# A nanobody against UPF0339 protein PA0329

The target is the bacterial UPF0339 protein PA0329.

Target sequence: MAAKFHLKKAKDGQFHFNLHAANGEIILTSELYKAKDSALGGIESVRKNSQRDGAFEVKPANNGKFHFVLKATNGQVVGQSQLYASQANAEAGVQSVKRATPEAGLSDES

Starting nanobody, numbered sequentially along the chain: QVQLQESGGGLVQPGGSLRLSCAASGTSSIYGLVGWYRQAPGKERELVASIFSDDRTKYAESVEGRFTISRDNVKNTLYLQMNSLKPEDTAMYYCRDFIYDSWGQGTQVTVSS

The predicted pose of the binder on its target:
């Protein structure tokens, strides 16, 4: 099974996407976008920024868990991970995003 | 599985205020993209407010300037402060976790004179 972006539309007309790793795990979640073209641009921003050194930040979260964010060059968060049990697991998730994004296809479910 | 529980709804007069809470419990977290939706009788569920992991917020035009979404990561709780309430704000209010596509049971807000 290959990694994929899943683009979704809510009933209110807003768009967002998730990146699924090859094993089906959701490894990155976007913000909401008002327009489909903006969400498509967000997917391309994730592909580009995931390959840039320093774009990821692994952060502690509540309950002793960890997550990471992917930032654009202007510092805005373009994607966020799920919670991981440890820093090592979150860092493995970062590597999973880096491996997935160059060739991940698009499942347009909007 | 995310478990979400809304509270804080009730009956209020026009111009009044309410603060809704959404507590995440169990293995769940409100960390990431989360938001408040509402559904009035006979209408479709609509997004009221959302907040992303970097605390950027978005609001429906109908509530901008009157409602404020916020989050307490220590308490694992999402809030909606609703000021200057109007009869058209009457609805069942739901919180949503966009990562797991999970919804709470809802809390009723009724604005009536």
């Amino acid at each position: 099974m290959a990694a994929k972006f899943h683009l979704k539309k809510a009933k209110d007309g807003q768009f967002h996407f998730n990146l699924h790793a090859a094993n089906g795990e959701i490894i990155l979640t976007s913000e909401l976008y008002k327009a489909k073209d903006s969400a498509l641009g967000g997917i391309e921003s994730v592909r580009k920024n995931s390959q840039r050194d320093g774009a990821f930040e692994v952060k502690p979260a509540n309950n002793g868990k960890f997550h990471f964010v992917l930032k654009a060059t202007n510092g805005q968060v373009v994607g966020q991970s799920q919670l991981y049990a440890s820093q090592a697991n979150a860092e493995a998730g970062v590597q999973s995003v880096k491996r997935a994004t160059p060739e991940a296809g698009l499942s347009d479910e909007s | 599985q995310v478990q979400l529980q809304e509270s804080g709804g009730g009956l209020v007069q026009p111009g009044g205020s309410l603060r809704l809470s959404c507590a995440a419990s169990g293995t769940s977290s409100i960390y990431g993209l989360v938001g408040w939706y509402r559904q009035a009788p006979g209408k479709e569920r609509e997004l009221v407010a959302s907040i992303f992991s970097d605390d950027r917020t978005k609001y429906a035009e109908s509530v901008e300037g009157r409602f404020t979404i916020s989050r307490d990561n220590v308490k694992n709780t999402l809030y909606l402060q609703m000021n200057s309430l109007k009869p058209e704000d009457t609805a069942m209010y739901y919180c949503r976790d966009f990562i797991y596509d999970s919804w709470g049971q809802g809390t009723q807000v009724t604005v009536s004179s």

All structures and effects described here are predictions from a structural model, plausible but untested by experiment.

## Side chains across the CDR loops

The first swap, Y31R, replaces a tyrosine in the binder's CDR1. Its contacts are unknown, because the starting design has no reliable placement on the target. Put simply, Y31R is predicted to make the binder stick less tightly. The variant also lacks a dependable pose, so no contact explains the loss. The starting design remains the parent, the best design so far and the basis for the next swap.

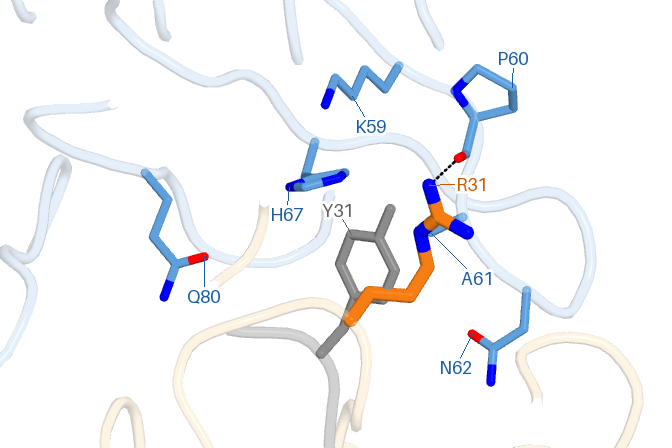
Y31R near target K59, H67 and Q80, with the old side chain gray, the new one orange and target residues blue. Each close-up shows one of several predicted models, with close polar atoms joined by dashes; the text goes by what most predictions agree on, which may be fewer bonds.

S50R puts a long, charged side chain in place of a small CDR2 serine, again with no known partner. With S50R, the binder likely ranks below the parent. Its placement stays uncertain, leaving the cause open.

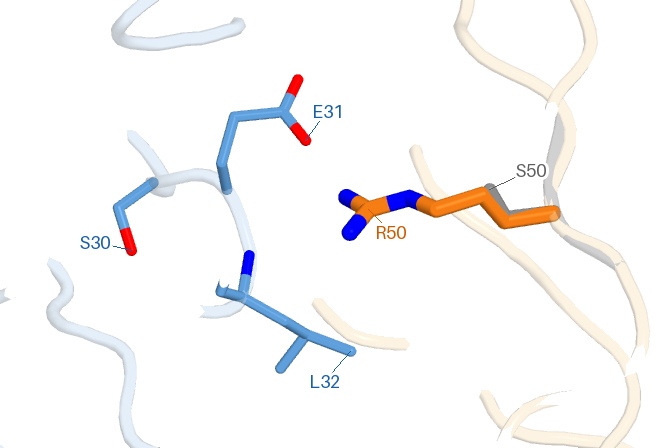
S50R near target S30, E31 and L32, with the old binder laid onto the new pose.

S53D adds a negative charge at another CDR2 serine whose contacts are undefined. Following S53D, the binder is expected to bind more weakly. No trustworthy pose emerges to show why, and serine stays.

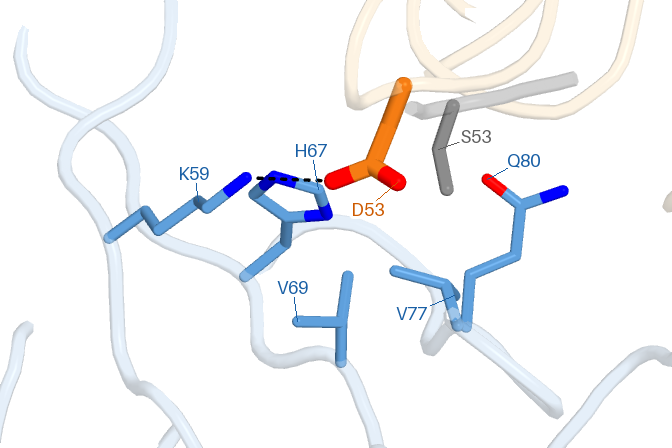
S53D with target K59, H67, V69, V77 and Q80.

In CDR3, F98H trades a phenylalanine with no established contacts for a smaller, more polar ring. Against the target, the F98H form is predicted to perform on a par with the parent, and it is not adopted. Since neither docks convincingly, the tie says little about what this position needs.

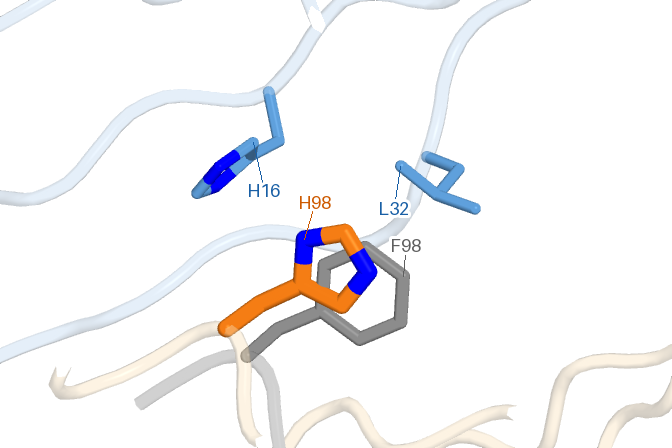
F98H with target H16 and L32.

D54V exchanges a CDR2 aspartate, likewise without assigned partners, for a small hydrophobic residue. All told, the D54V variant is predicted to bind more strongly, and it becomes the parent. The binder now adopts a credible pose, in which V54 only grazes target K59. So light a contact hardly explains the gain. Removing a charge that is costly to shield from water may help, as may a change in the loop's preferred shape.

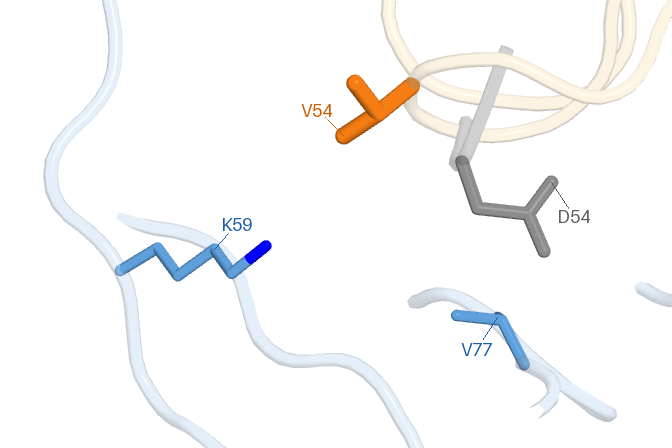
D54V with target K59 and V77.

## The surface around target E31 and L32

F52M alters a CDR2 phenylalanine that lies against target S30, E31, V77, G79 and Q80. Applied to this parent, F52M is expected to yield a looser binder. The pose becomes uncertain again. Methionine is hydrophobic but flexible, and probably cannot cover this patch as a flat, rigid ring does.

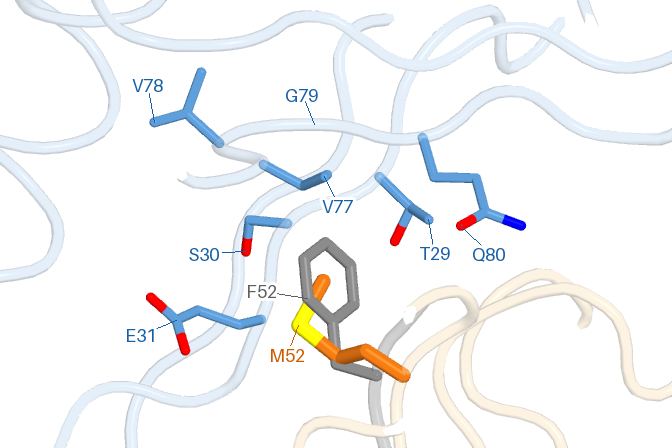
F52M near target S30, E31, V77, G79 and Q80, with the variant laid onto the earlier design's pose.

S50R is now made in the V54 parent, where the binder's S50 just brushes target L32. Put simply, the swap is predicted to make the binder stick far less tightly. The variant has no reliable pose. Arginine fares poorly here in both backgrounds, which suggests that the space beside L32 cannot take a bulky, charged group.

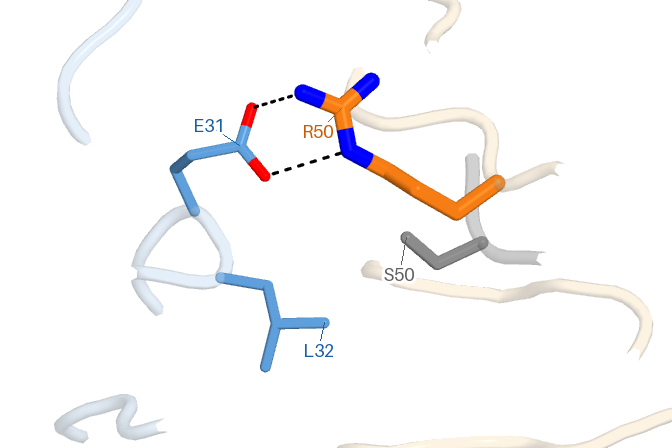
S50R with target E31 and L32.

F98D places an acid where the binder's phenylalanine rests on target H16 and L32. With F98D, the binder likely ranks far below the parent, and its docking is no longer well defined. Aspartate offers little nonpolar surface and would bring a charge up against a leucine. Histidine, which made no difference earlier, at least retains a ring, though that comparison involved an undocked parent.

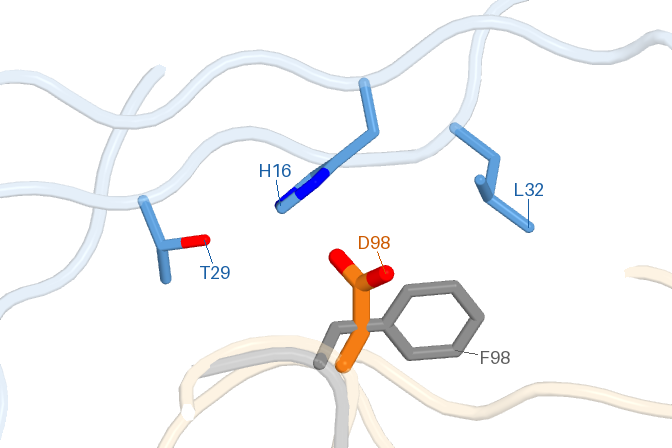
F98D near target H16, T29 and L32, with the variant laid onto the earlier design's pose.

F52K substitutes lysine for the CDR2 ring that spans target S30, E31, V77, G79 and Q80. Following F52K, the binder is expected to bind much more weakly. No dependable pose remains. Lysine might in principle pair with target E31, but that possibility apparently cannot make up for the broad packing face it removes.

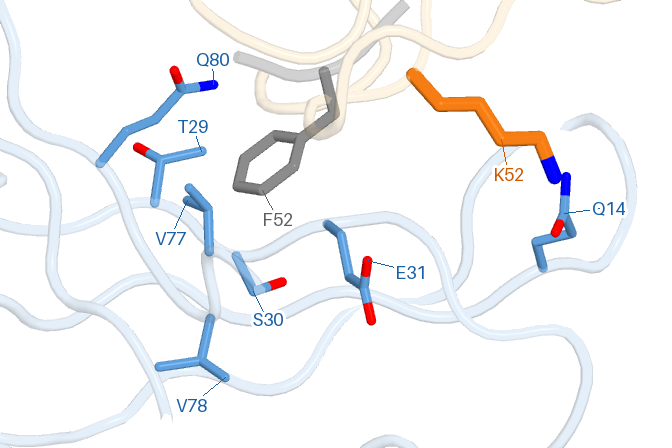
F52K with target S30, E31, V77 and Q80.

## The Q80 to L83 stretch and its neighbors

Y31V shortens the CDR1 tyrosine, which packs against target L83 and makes a backbone hydrogen bond with target Q80. Against the target, the Y31V form is predicted to perform about as well as the parent. Valine keeps the L83 contact, although the hydrogen bond is no longer seen. A modest hydrophobic side chain seems sufficient in this background, but with no gain the parent keeps Y31.

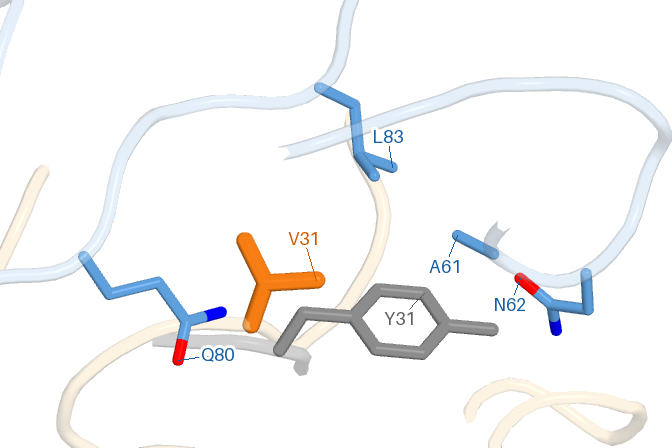
Y31V with target A61, N62, Q80 and L83.

F52L offers a branched aliphatic side chain in place of the ring that contacts target S30, E31, V77, G79 and Q80. All told, the F52L variant is predicted to bind far more weakly. It too cannot be placed with confidence. Together with methionine, leucine suggests that hydrophobicity alone is insufficient, and that the ring's size and flatness matter.

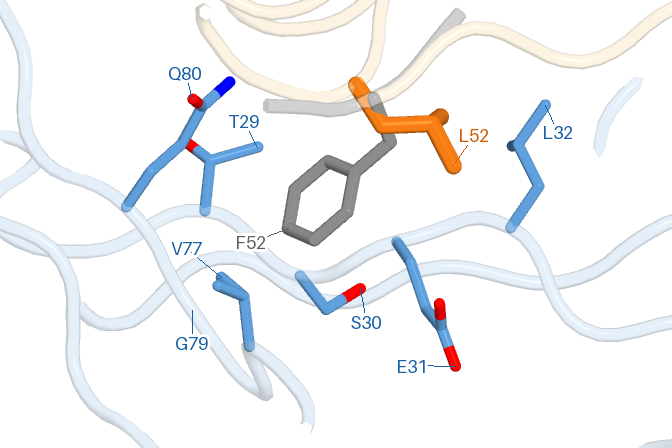
F52L with target S30, E31, V77, G79 and Q80.

Y100F removes the hydroxyl from a CDR3 tyrosine that hydrogen bonds to target Q82. Applied to this binder, Y100F is expected to yield an equivalent of the parent, and it is set aside. F100 makes no lasting contact with the target. The hydrogen bond thus appears to be worth little, as is common when water can satisfy both partners.

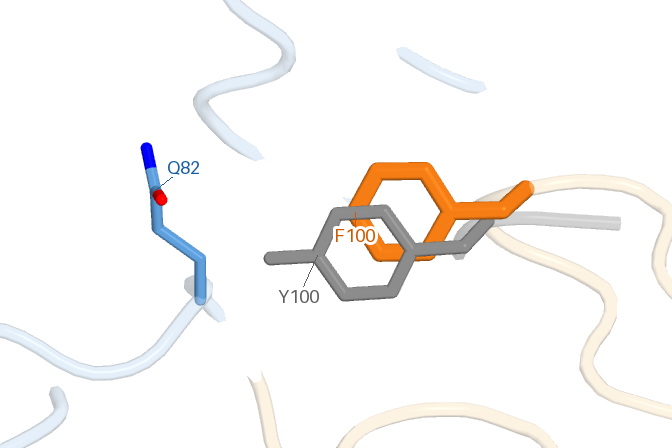
Y100F with target Q82.

## CDR3, CDR1 and the target's N-terminal strands

R96Y replaces an arginine at the base of CDR3 that makes only glancing contact with target A10. Put simply, R96Y is predicted to make the binder stick more tightly, and the parent now carries both V54 and Y96. The tyrosine itself has no persistent target contact. Instead, the binder's framework residue Y37 gains packing against target K11, and its F98 against target A10. The benefit is probably indirect: tyrosine may brace neighboring side chains, or losing the positive charge may ease the approach to K11.

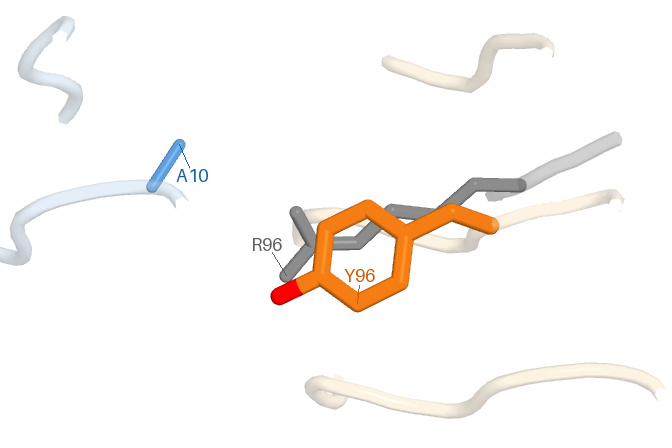
R96Y with target A10.

G32L adds a side chain to a CDR1 glycine that lies lightly against target T29 and Q80. With G32L, the binder likely ranks below the parent. Leucine does pack against target Q80 and Q82, but CDR3 pays for it. The binder's F98 and I99 lose their backbone hydrogen bonds with target H16 and N18, respectively, and I99 comes away from target I26. The added bulk seems to wedge CDR3 off the target, so glycine is retained.

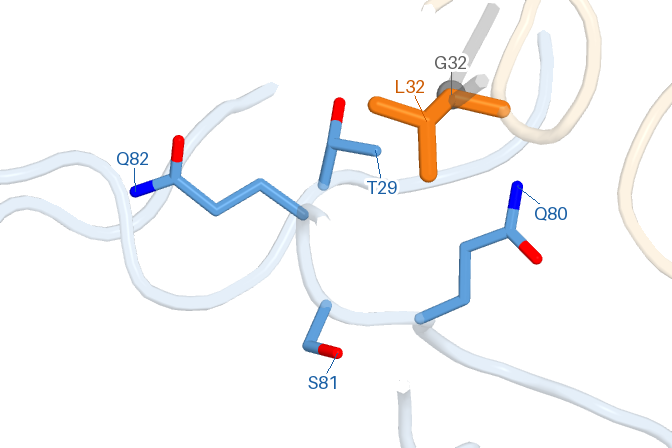
G32L with target T29, Q80, S81 and Q82.

## Target E31, V77 and the I26 patch

R56Y changes a CDR2 arginine that forms a salt bridge with target E31 and a hydrogen bond to the backbone of target V77. Following R56Y, the binder is expected to bind more weakly. Tyrosine packs against V77 but makes neither polar interaction, and the backbone hydrogen bond between binder I99 and target N18 also disappears. Nonpolar contact seems a poor exchange for a partner to E31.

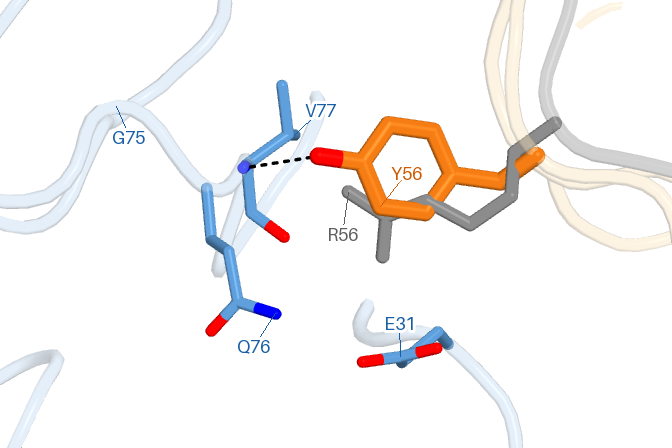
R56Y with target E31, G75, Q76 and V77.

R56N puts a short, neutral amide in place of the same arginine, the partner of target E31 and the V77 backbone. Against the target, the R56N form is predicted to match the parent. Asparagine gives up the V77 interaction but hydrogen bonds to E31. Read alongside the tyrosine variant, this suggests that a polar link to E31 matters more than a positive charge. The parent keeps R56.

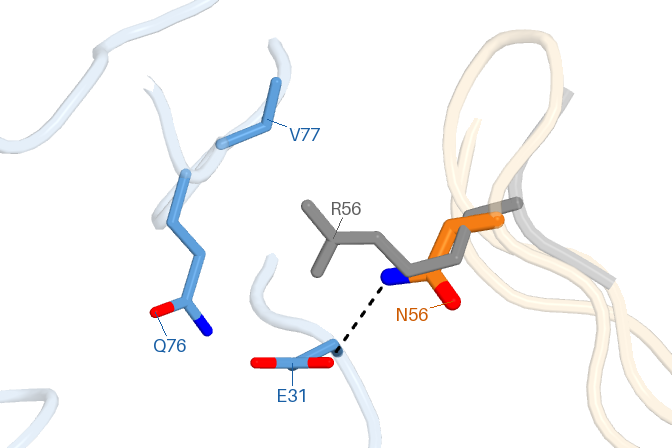
R56N with target E31, Q76 and V77.

I99M unbranches a CDR3 residue that packs against target I26 and T29 and makes a backbone hydrogen bond with target N18. All told, the I99M variant is predicted to bind far more strongly, and M99 joins V54 and Y96 in the parent. Methionine preserves those contacts and also reaches target Q82. Elsewhere, the binder's Y31 gains a hydrogen bond to target H67, and both Y31 and S53 pack against target Q80, while F98 loses its backbone hydrogen bond with target H16. The longer, more pliable side chain probably fills its site better and lets the other loops settle closer.

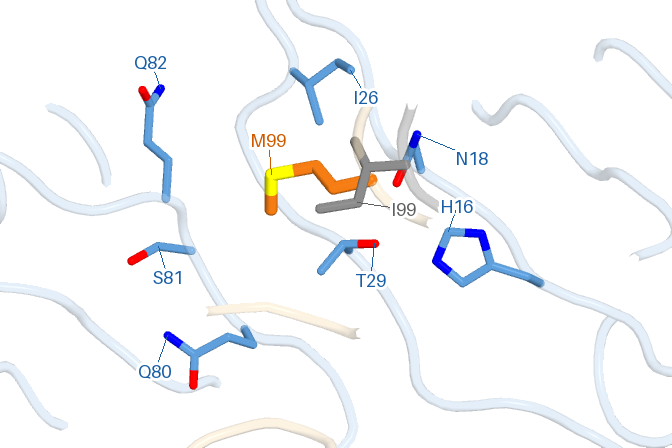
I99M with target N18, I26, T29 and Q82.

F52G removes the entire side chain that covers target S30, E31, V77, G79 and Q80. Applied to this parent, F52G is expected to yield a much looser binder, so F52 stays. Glycine scarcely reaches E31 and Q80. The binder's S53 gains a backbone hydrogen bond with Q80 and its V54 packs on V77, as if the loop sinks toward the vacancy. Meanwhile, binder Y31 loses its packing on target Q80, L33 its packing on target H16, and Y37 its hydrogen bond to target D12. The ring appears to set the seating of the whole binder.

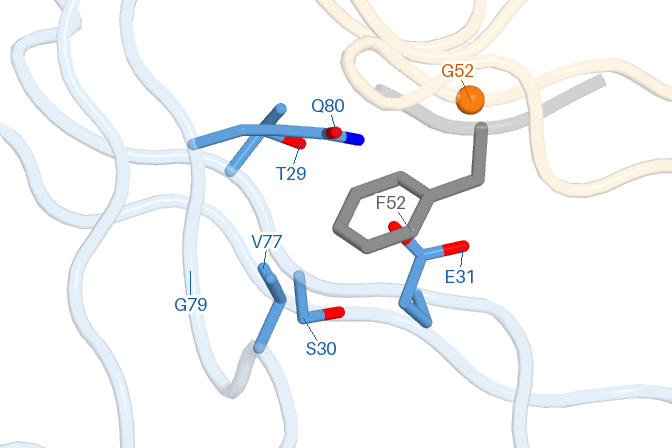
F52G with target S30, E31, V77, G79 and Q80.

## The interface as a whole

The best design combines D54V, R96Y and I99M. It has a confidently modelled interface and is predicted to bind far better than the starting nanobody.

Final sequence: QVQLQESGGGLVQPGGSLRLSCAASGTSSIYGLVGWYRQAPGKERELVASIFSVDRTKYAESVEGRFTISRDNVKNTLYLQMNSLKPEDTAMYYCYDFMYDSWGQGTQVTVSS

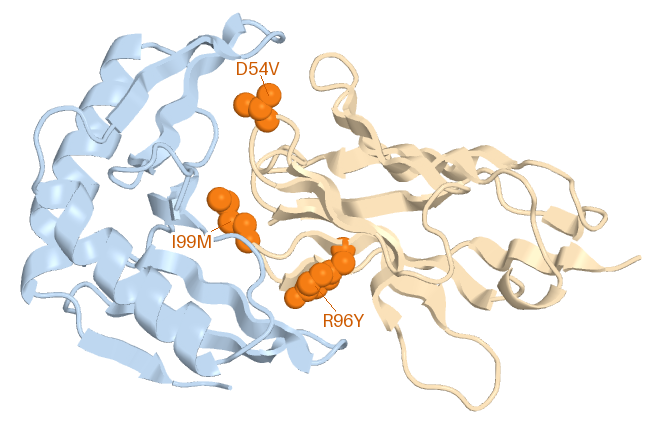
The final complex, with the target pale blue, the binder pale orange and the side chains that differ from the start as orange spheres.

The predictions favor a binder that covers the target's surface with well-fitted hydrophobic side chains. Binder position 52 calls for phenylalanine over target S30, E31, V77, G79 and Q80, since methionine, lysine, leucine and glycine all fall short. Position 98 suits a ring against target H16 and L32. At position 99, methionine is preferred to isoleucine, reaching across target I26, T29 and Q82 while the backbone bonds with N18.

Around this core, the models favor a polar partner for target E31 at position 56, either arginine or asparagine, and the binder's K58 supplies a further salt bridge to E31. Position 31 packs on target L83. Valine serves there in an earlier parent, although tyrosine also engages H67 and Q80 in the final design. Valine at 54 and tyrosine at 96 are favored despite little direct contact, whereas the hydroxyl of Y100 appears dispensable. The framework also touches the target, with Y37, L47 and W103 around target K11 and D12, and N73 and V74 around target N62 and N63, but no swap tests these positions.

The predictions argue against bulk at binder positions 32 and 50, arginine at 31, aspartate at 53, 54 or 98, and tyrosine at 56, with the evidence on 31 and 53 coming only from undocked designs. Above all, they disfavor giving up the ring at position 52.